Antibody Fv variants against an RTX family protein

The target comes from the RTX family of calcium-binding cytotoxins and bacteriocins of Pseudomonadota.

Target sequence: MTVSGDSGGRSSGDDNDSLYGGNGNDVLEGGTGNDYLSGEGGSDTYVFNSGWGQDTINNYDTTSGRSDVIAFGTGIATDQLWFRRVNADLEVSLIGSTDKTTLSNWYAGSVYHVDQFTTADGKRLSDTQVDSLVQAMASFSPPVSGQTTLPQNYRDALEGVIAANWK

Starting Fv, numbered sequentially along each chain: VH: EVQLVQSGAEVKKPGESLKISCKGSGYDMALGLIGWVRQMPGKGLEWMGIINIQILLTRYSPSFQGQVTISADKSITTAYLQWSSLKASDTAMYYCAREDIKSADRPLDLWGQGTLVTVSS VL: DIVMTQTPLSSPVTLGQPASISCRSSQSLVYNWDPESLSWLQQRPGQPPRLLIYEGSKRYSGVPDRFSGSGAGTDFTLKISRVEAEDVGVYYCMQNLQGRPTFGGGTKVEIK

The predicted pose of the binder on its target:
Amino acid sequence: MTVSGDSGGRSSGDDNDSLYGGNGNDVLEGGTGNDYLSGEGGSDTYVFNSGWGQDTINNYDTTSGRSDVIAFGTGIATDQLWFRRVNADLEVSLIGSTDKTTLSNWYAGSVYHVDQFTTADGKRLSDTQVDSLVQAMASFSPPVSGQTTLPQNYRDALEGVIAANWK
Amino acid sequence: EVQLVQSGAEVKKPGESLKISCKGSGYDMALGLIGWVRQMPGKGLEWMGIINIQILLTRYSPSFQGQVTISADKSITTAYLQWSSLKASDTAMYYCAREDIKSADRPLDLWGQGTLVTVSS
Amino acid sequence: DIVMTQTPLSSPVTLGQPASISCRSSQSLVYNWDPESLSWLQQRPGQPPRLLIYEGSKRYSGVPDRFSGSGAGTDFTLKISRVEAEDVGVYYCMQNLQGRPTFGGGTKVEIK
Repeated sequence: MTVSGDSGGRSSGDDNDSLYGGNGNDVLEGGTGNDYLSGEGGSDTYVFNSGWGQDTINNYDTTSGRSDVIAFGTGIATDQLWFRRVNADLEVSLIGSTDKTTLSNWYAGSVYHVDQFTTADGKRLSDTQVDSLVQAMASFSPPVSGQTTLPQNYRDALEGVIAANWK
Repeated sequence: EVQLVQSGAEVKKPGESLKISCKGSGYDMALGLIGWVRQMPGKGLEWMGIINIQILLTRYSPSFQGQVTISADKSITTAYLQWSSLKASDTAMYYCAREDIKSADRPLDLWGQGTLVTVSS
Repeated sequence: DIVMTQTPLSSPVTLGQPASISCRSSQSLVYNWDPESLSWLQQRPGQPPRLLIYEGSKRYSGVPDRFSGSGAGTDFTLKISRVEAEDVGVYYCMQNLQGRPTFGGGTKVEIK
């Protein structure tokens, strides 16, 4: 089942939605706005295209054998995604933009993890490889607004770690 | 107890080398960053640079690039600041401070007690 | 580098009265929709700095509620609603945009 915030018209016109997948294998796409997304049980896919806003995912999911995925859409490259930890949460943002996804309680337990992140060009990052990126990216602040590519000094330091972890 | 403990005060002559240390305890320093901050006598704070302990990546303020070396030994959770040839103008208090990767929103949230370096003839 | 300008340089205050410290950055600290990476540090006499306020307005753990931060963009304010004797010291603003911190010149708060 596909669940979409934009096509459903679920907010009062400000596009801030709450999407729940239920126990099936669902595709959740909040669209624009600052959305709350929870796939719940099953194997769920969260879809993010440029302009997605500031969303929150609660992926608490104890389903045996699940494969939960965050899928980034066309035009989003692996070296444009910034990973950082804030308390128990993981933040994944599109550099140079206001787009950010907060994965609630990522560090409280693996039951909150998605199993992988994907880009449209076929790269994948497993949940176990996230901390390599978080650790390396902690050496810098994310690029500022409008800066949609890594500066050269960032690239010199991060390019190898990004390539080693996104397969 | 979570703390950063720095090596003791130093009195040196111009041209001598020096390596001061900052050791973390009570938290996993190998998953964090340590920055160095200079405070000249009667002056404000100046960020010198930072090291990511886990991957040993260093970054320097342009004002300090080539003037000091920041390093670490993650097996003993210790960061270092060192000079190959001290100048009288290096006389200052030197602080280490952490940036915990668990709290990226709160840079420099824990500070060492400081190491006073005096360089005089 | 982003230049942080603090005013006043010195703030003598009567015990129990408010103090207000201003910090201006040479460029906007707005970072997308995230709170600005603007911190306030306190350095009591003879002590290292300690974090009071982060992200412009959030109090660090253990900081009394008489300390508050406000502002956005380029202009930020630290307020102490009722100054106590233990609040004597130098206060610094700090920005960490792009991971290269710079500090204001400091404001000395003292009891007059």

All structures and outcomes here are computed predictions, and none has been measured.

1. Heavy I101A with light G99D gives weaker predicted binding than the starting design, which is the first baseline. Heavy Ile101 in CDR-H3 rests against target Gln135 and Ala138, while the backbone of light Gly99 in CDR-L3 hydrogen-bonds to target Ser141. The candidate has no reliable placement, so its contacts are unknown. Alanine may be too short, or aspartate may strain a turn suited to glycine.

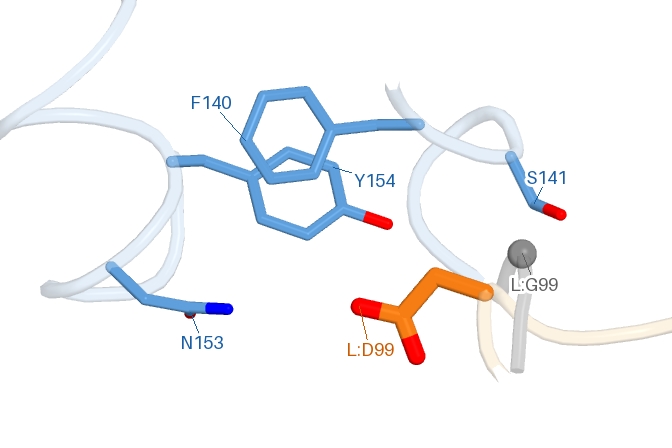
Light G99D near target Phe140, Ser141, Asn153 and Tyr154, with the old side chain gray, the new one orange and target residues blue. In every panel, a dashed line is a polar contact in that particular model; the text goes by what most predictions agree on, which may be fewer bonds.

2. With heavy N52A and light W33N, predicted binding is much weaker. In the baseline, heavy Asn52 in CDR-H2 hydrogen-bonds to target Ser139 and the Gln135 backbone, and light Trp33 in CDR-L1 lies against target Gln54 and Thr98. No dependable pose emerges. Alanine cannot make those side-chain bonds and asparagine lacks the broad ring, so either loss could matter.

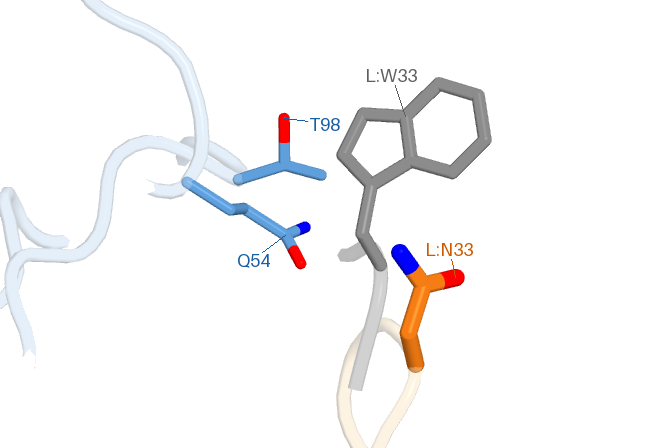
Light W33N beside target Gln54 and Thr98.

3. Heavy I55D alone makes predicted binding much weaker. This CDR-H2 isoleucine covers Ala136 on a target helix, whereas the aspartate version cannot be placed with confidence. The likely cost is burying a charge against a methyl group that offers nothing to replace the lost water.

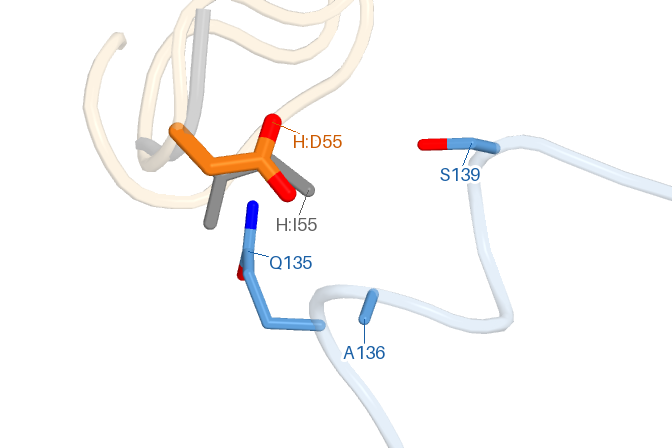
Heavy I55D overlaid on the baseline pose, with target Gln135, Ala136 and Ser139.

4. Pairing heavy R59K with heavy K102L weakens predicted binding sharply. Heavy Arg59 in CDR-H2 meets target Phe140 and hydrogen-bonds to the Ser139 backbone. Heavy Lys102 in CDR-H3 lies along target Arg85 and pairs backbone to backbone with target Asn87. The new binding geometry is uncertain. Lysine keeps arginine's charge without its flat, bond-donating end, but the leucine could equally be responsible.

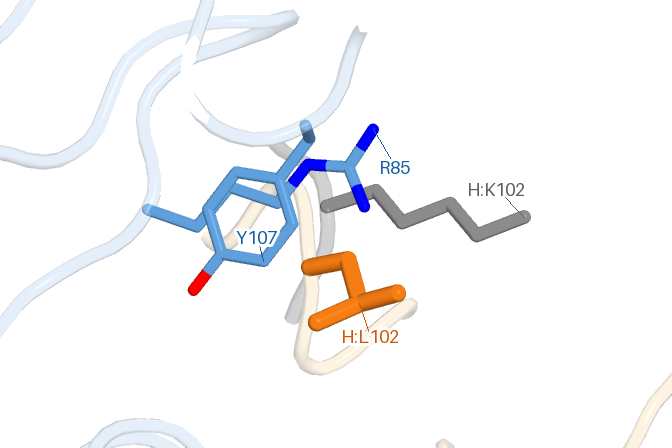
Heavy K102L with target Arg85 and Tyr107.

5. Light Y31W and N32D, both in CDR-L1, yield much weaker predicted binding. Light Tyr31 fits against target Pro142 and Val144 and hydrogen-bonds to the Pro143 backbone, while light Asn32 only grazes target Ser97, Thr98 and Ser145. Without a trustworthy pose, the larger ring, missing hydroxyl and added charge all remain possible causes.

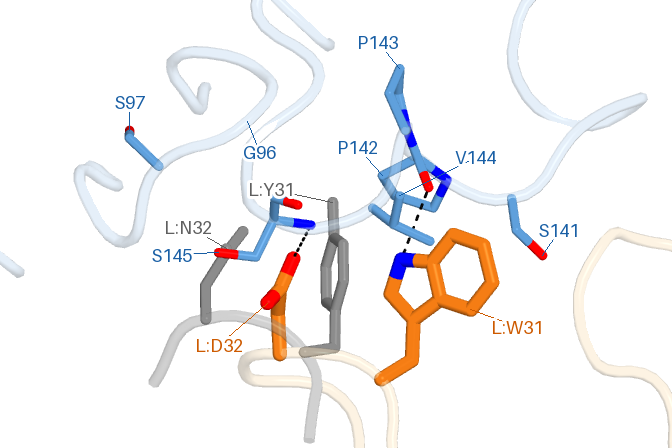
Light Y31W and N32D near target Gly96, Ser97 and Ser141 through Ser145.

6. For light Y31T plus light Q98P, predicted binding is weaker. Threonine removes the ring that meets target Pro142 and Val144. Proline restricts the CDR-L3 backbone where light Gln98 brushes target Ser141 and Val144. Either could disturb the fit to this loop, and the candidate's own contacts are unresolved.

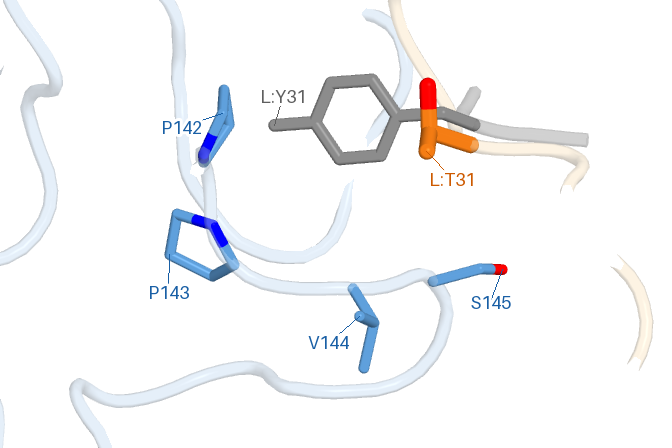
Light Y31T alongside target Pro142, Pro143, Val144 and Ser145.

7. On its own, light W33D leaves predicted binding much weaker. Tryptophan's contact with target Gln54 and Thr98 gives way to an uncertain pose. This single substitution shows that the position matters independently, probably because a short, charged side chain cannot cover the same surface.

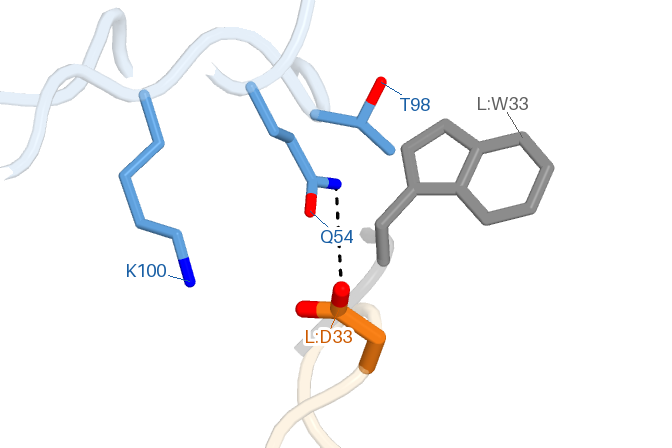
Light W33D with target Gln54, Thr98 and Lys100.

8. Heavy L33M together with heavy K102Q produces much weaker predicted binding. Heavy Leu33 in CDR-H1 sits against target Ala138, and heavy Lys102 engages target Arg85 and Asn87. Both substitutions look mild, yet no reliable complex results. Each candidate altering heavy Lys102 so far also carries another substitution, so the lysine's own importance is unclear.

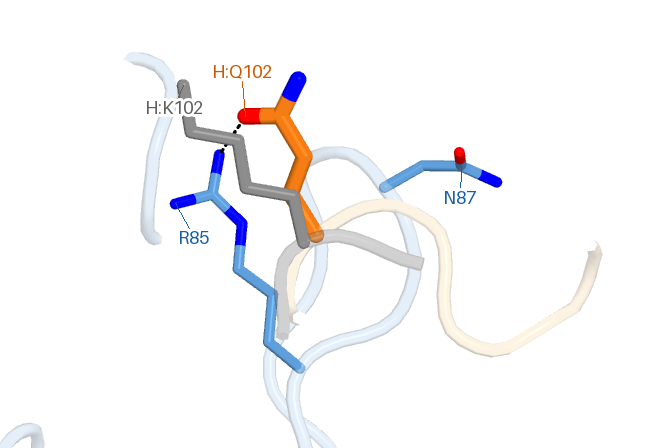
Heavy K102Q beside target Arg85 and Asn87.

9. Heavy D105L makes predicted binding much stronger and becomes the baseline. Neither aspartate nor leucine at this CDR-H3 position holds a consistent target contact, so direct contacts do not explain the gain. Elsewhere, light Trp33 picks up packing against target Glu91 and Ser93. Removing the charge may let the loops settle differently, though that is only an inference.

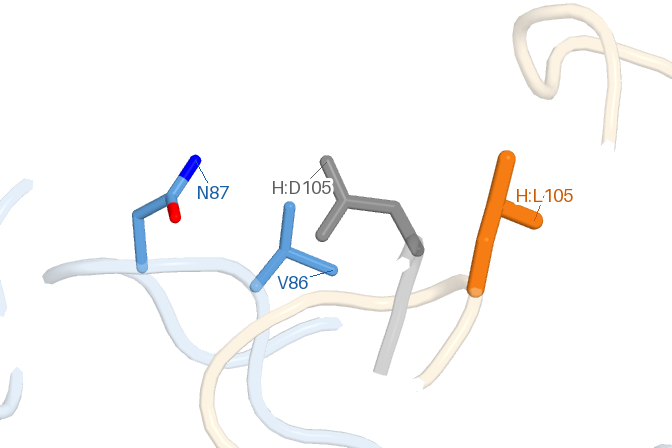
Heavy D105L with target Val86 and Asn87.

10. When light W33Q and light G99Q are combined, predicted binding is much weaker. In this baseline, light Trp33 touches target Gln54, Glu91, Ser93, Thr98 and Lys100 and hydrogen-bonds to Glu91. Light Gly99 retains its backbone bond to target Ser141. The candidate's placement is unreliable. Glutamine can donate a hydrogen bond, but reproduces neither tryptophan's broad face nor glycine's flexibility.

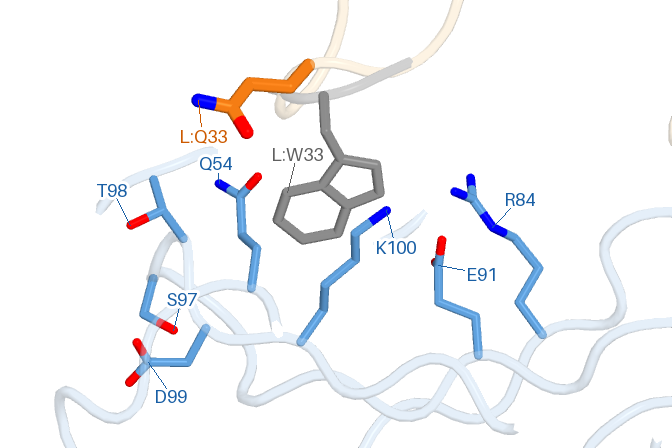
Light W33Q overlaid on the baseline pose, near target Gln54, Glu91, Thr98 and Lys100.

11. Heavy A30I with heavy N52H greatly weakens predicted binding. The backbone of heavy Ala30 in CDR-H1 hydrogen-bonds to target Gln135, and heavy Asn52 bonds to both Gln135 and Ser139. Either larger side chain might crowd this close approach to the helix, but there is no dependable pose to check.

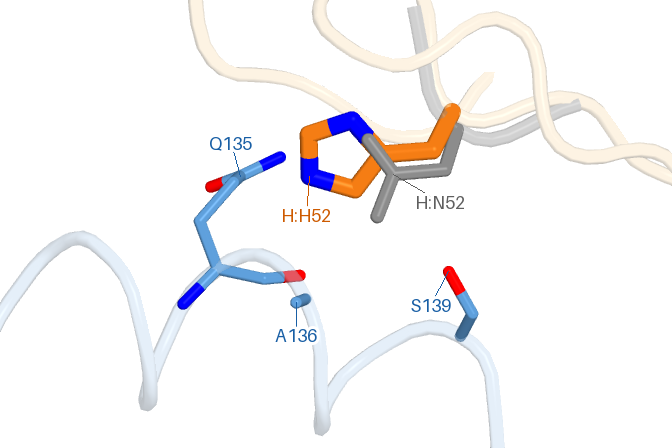
Heavy N52H overlaid on the baseline pose, with target Gln135, Ala136 and Ser139.

12. After light Y31N, predicted binding is weaker. Asparagine makes no lasting contact where tyrosine meets target Pro142, Val144 and the Pro143 backbone. Light Asn32 gains packing against target Thr98 and Ser145, but heavy Ala104 loses target Arg84, and light Trp33 loses its Gln54 contact and Glu91 hydrogen bond. Tyrosine's ring and hydroxyl seem to suit the proline-containing loop and may steady neighbouring contacts.

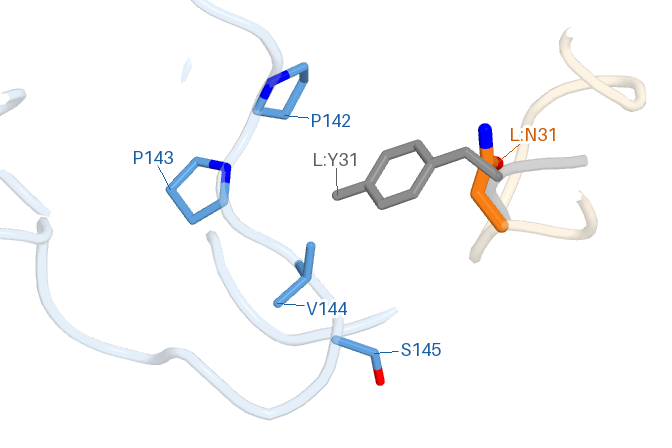
Light Y31N near target Pro142 through Ser145.

13. Heavy A30L plus light D34S comes out with much weaker predicted binding. Heavy Ala30 has its backbone bond to target Gln135. Light Asp34 in CDR-L1 forms a salt bridge with target Arg84, although it also lies near the like-charged target Glu91. The new pose is uncertain. Losing the bridge may outweigh any relief from repulsion, or leucine may be too bulky.

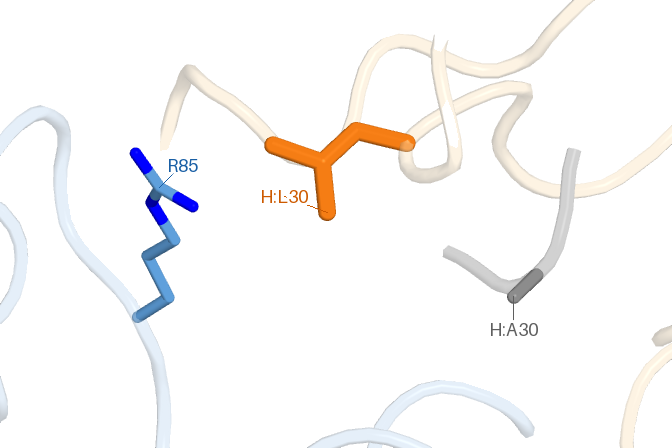
Heavy A30L overlaid on the baseline pose, with target Arg85.

14. Light W33D, now on the baseline carrying heavy Leu105, again gives much weaker predicted binding. The ring's contacts, including target Glu91 and Lys100, have no identifiable replacement because the candidate cannot be placed reliably. Beyond the lost surface, aspartate could repel target Glu91.

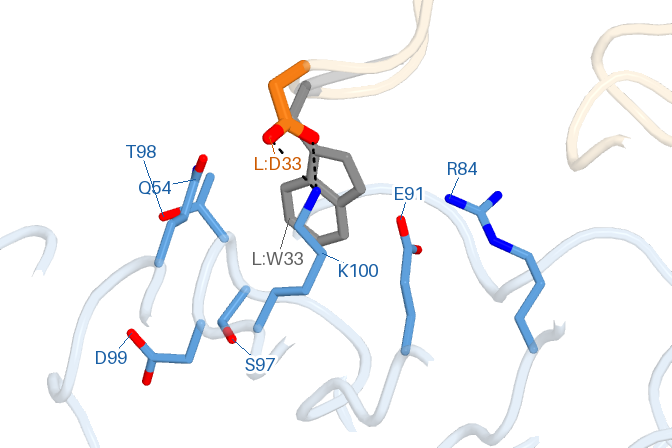
Light W33D among target Gln54, Arg84, Glu91, Thr98 and Lys100.

15. With heavy Q54F and heavy A104P, predicted binding is stronger, and both join the baseline. Heavy Phe54 in CDR-H2 leans on target Gln135 as glutamine does, and heavy Pro104 in CDR-H3 keeps alanine's contacts with target Arg84 and Val86. Meanwhile, heavy Arg106 loses its bond to the target Ala138 backbone, and light Trp33 loses both packing and bonding with target Glu91. These contacts do not explain the improvement; a broader side chain or a stiffer loop might.

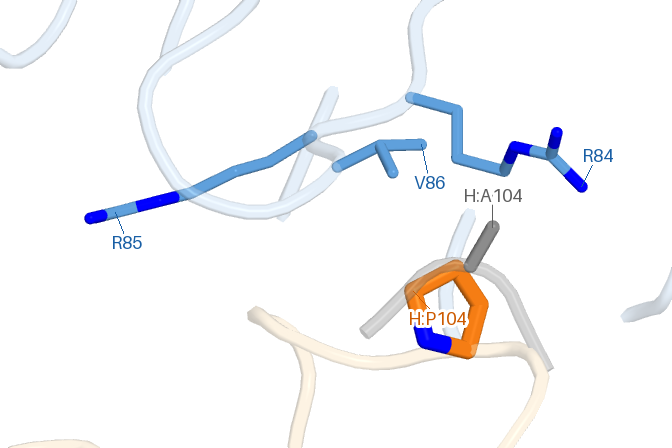
Heavy A104P beside target Arg84, Arg85 and Val86.

16. Heavy I101M with light N32F strengthens predicted binding, and the pair is carried forward. Heavy Ile101 touches only target Ala138 in this baseline, while methionine also reaches Gln135. Light Phe32 trades asparagine's bond to the target Ser97 backbone for packing against Ser97, Thr98 and Ser145. Heavy Met29 gains target Asp131, Val134 and Gln135, although light Tyr31 loses target Val144. Wider packing plausibly helps, but neither substitution can be credited alone.

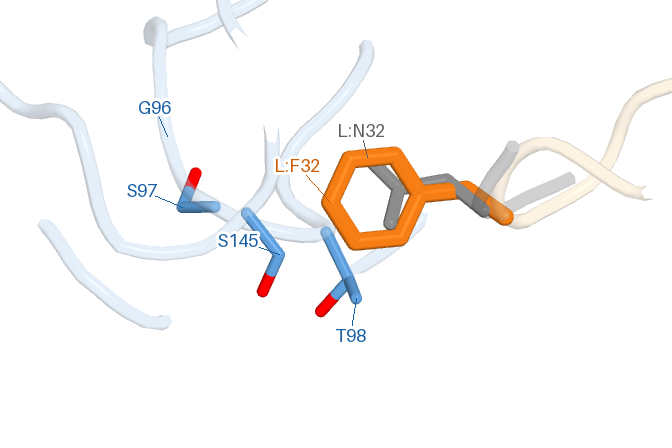
Light N32F with target Gly96, Ser97, Thr98 and Ser145.

17. Light W33R results in much weaker predicted binding. Tryptophan spans target Gln54, Ser93, Thr98 and Lys100, whereas arginine packs only against Thr98 and hydrogen-bonds to Ser93. Light Tyr31 regains target Val144 and bonds to the Pro142 backbone, but heavy Met29 loses target Asp131 and heavy Pro104 loses target Val86. Since both positive and negative replacements fare poorly, the ring's shape probably matters most.

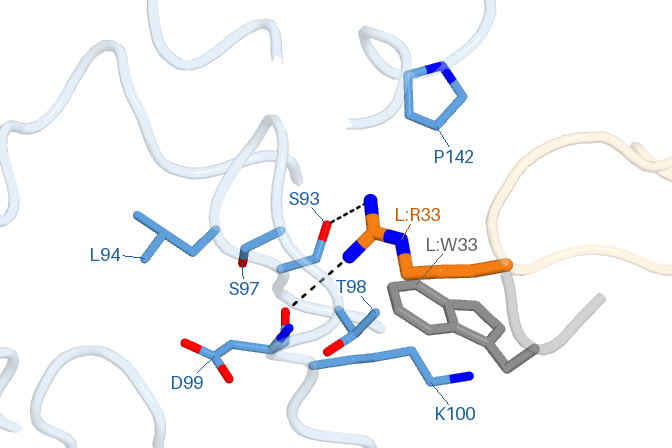
Light W33R near target Ser93, Thr98, Asp99 and Lys100.

The best design overall is candidate 16, with much stronger predicted binding than the start and a confidently modelled interface. It carries heavy Q54F, I101M, A104P and D105L, plus light N32F.

Final sequence: VH: EVQLVQSGAEVKKPGESLKISCKGSGYDMALGLIGWVRQMPGKGLEWMGIINIFILLTRYSPSFQGQVTISADKSITTAYLQWSSLKASDTAMYYCAREDMKSPLRPLDLWGQGTLVTVSS VL: DIVMTQTPLSSPVTLGQPASISCRSSQSLVYFWDPESLSWLQQRPGQPPRLLIYEGSKRYSGVPDRFSGSGAGTDFTLKISRVEAEDVGVYYCMQNLQGRPTFGGGTKVEIK

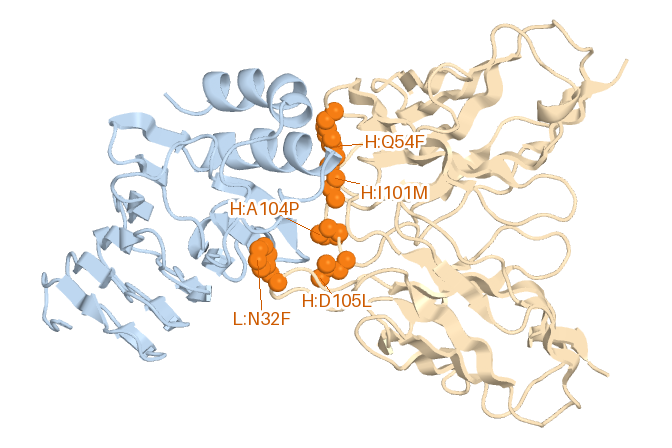
The whole final complex, with the target pale blue, the binder pale orange and side chains that differ from the start as orange spheres.

Along target Asp131 to Phe140, the predictions favor nonpolar packing from heavy Met29, Leu33, Phe54, Ile55, Leu57 and Met101, with hydrogen bonds from heavy Asn52 and Arg59. At target Arg84 to Asn87, the favored design uses compact heavy Pro104, packing and backbone pairing from heavy Lys102, and acidic light Asp34. Leucine is preferred over aspartate at heavy 105 despite making no steady contact.

On the light chain, the predictions favor an aromatic run: Tyr31 against target Pro142 and Pro143, Phe32 over target Ser97, Thr98 and Ser145, and Trp33 across target Gln54, Ser93, Thr98 and Lys100. The backbone of light 97 to 99 holds target Ser141.

The clearest things to avoid are aspartate at heavy 55, asparagine at light 31 and charged replacements for light Trp33. Substitutions at heavy 30, 33, 52, 59 and 102 or light 34, 98 and 99 also accompany weaker predicted binding, but only in pairs, so their individual costs remain uncertain.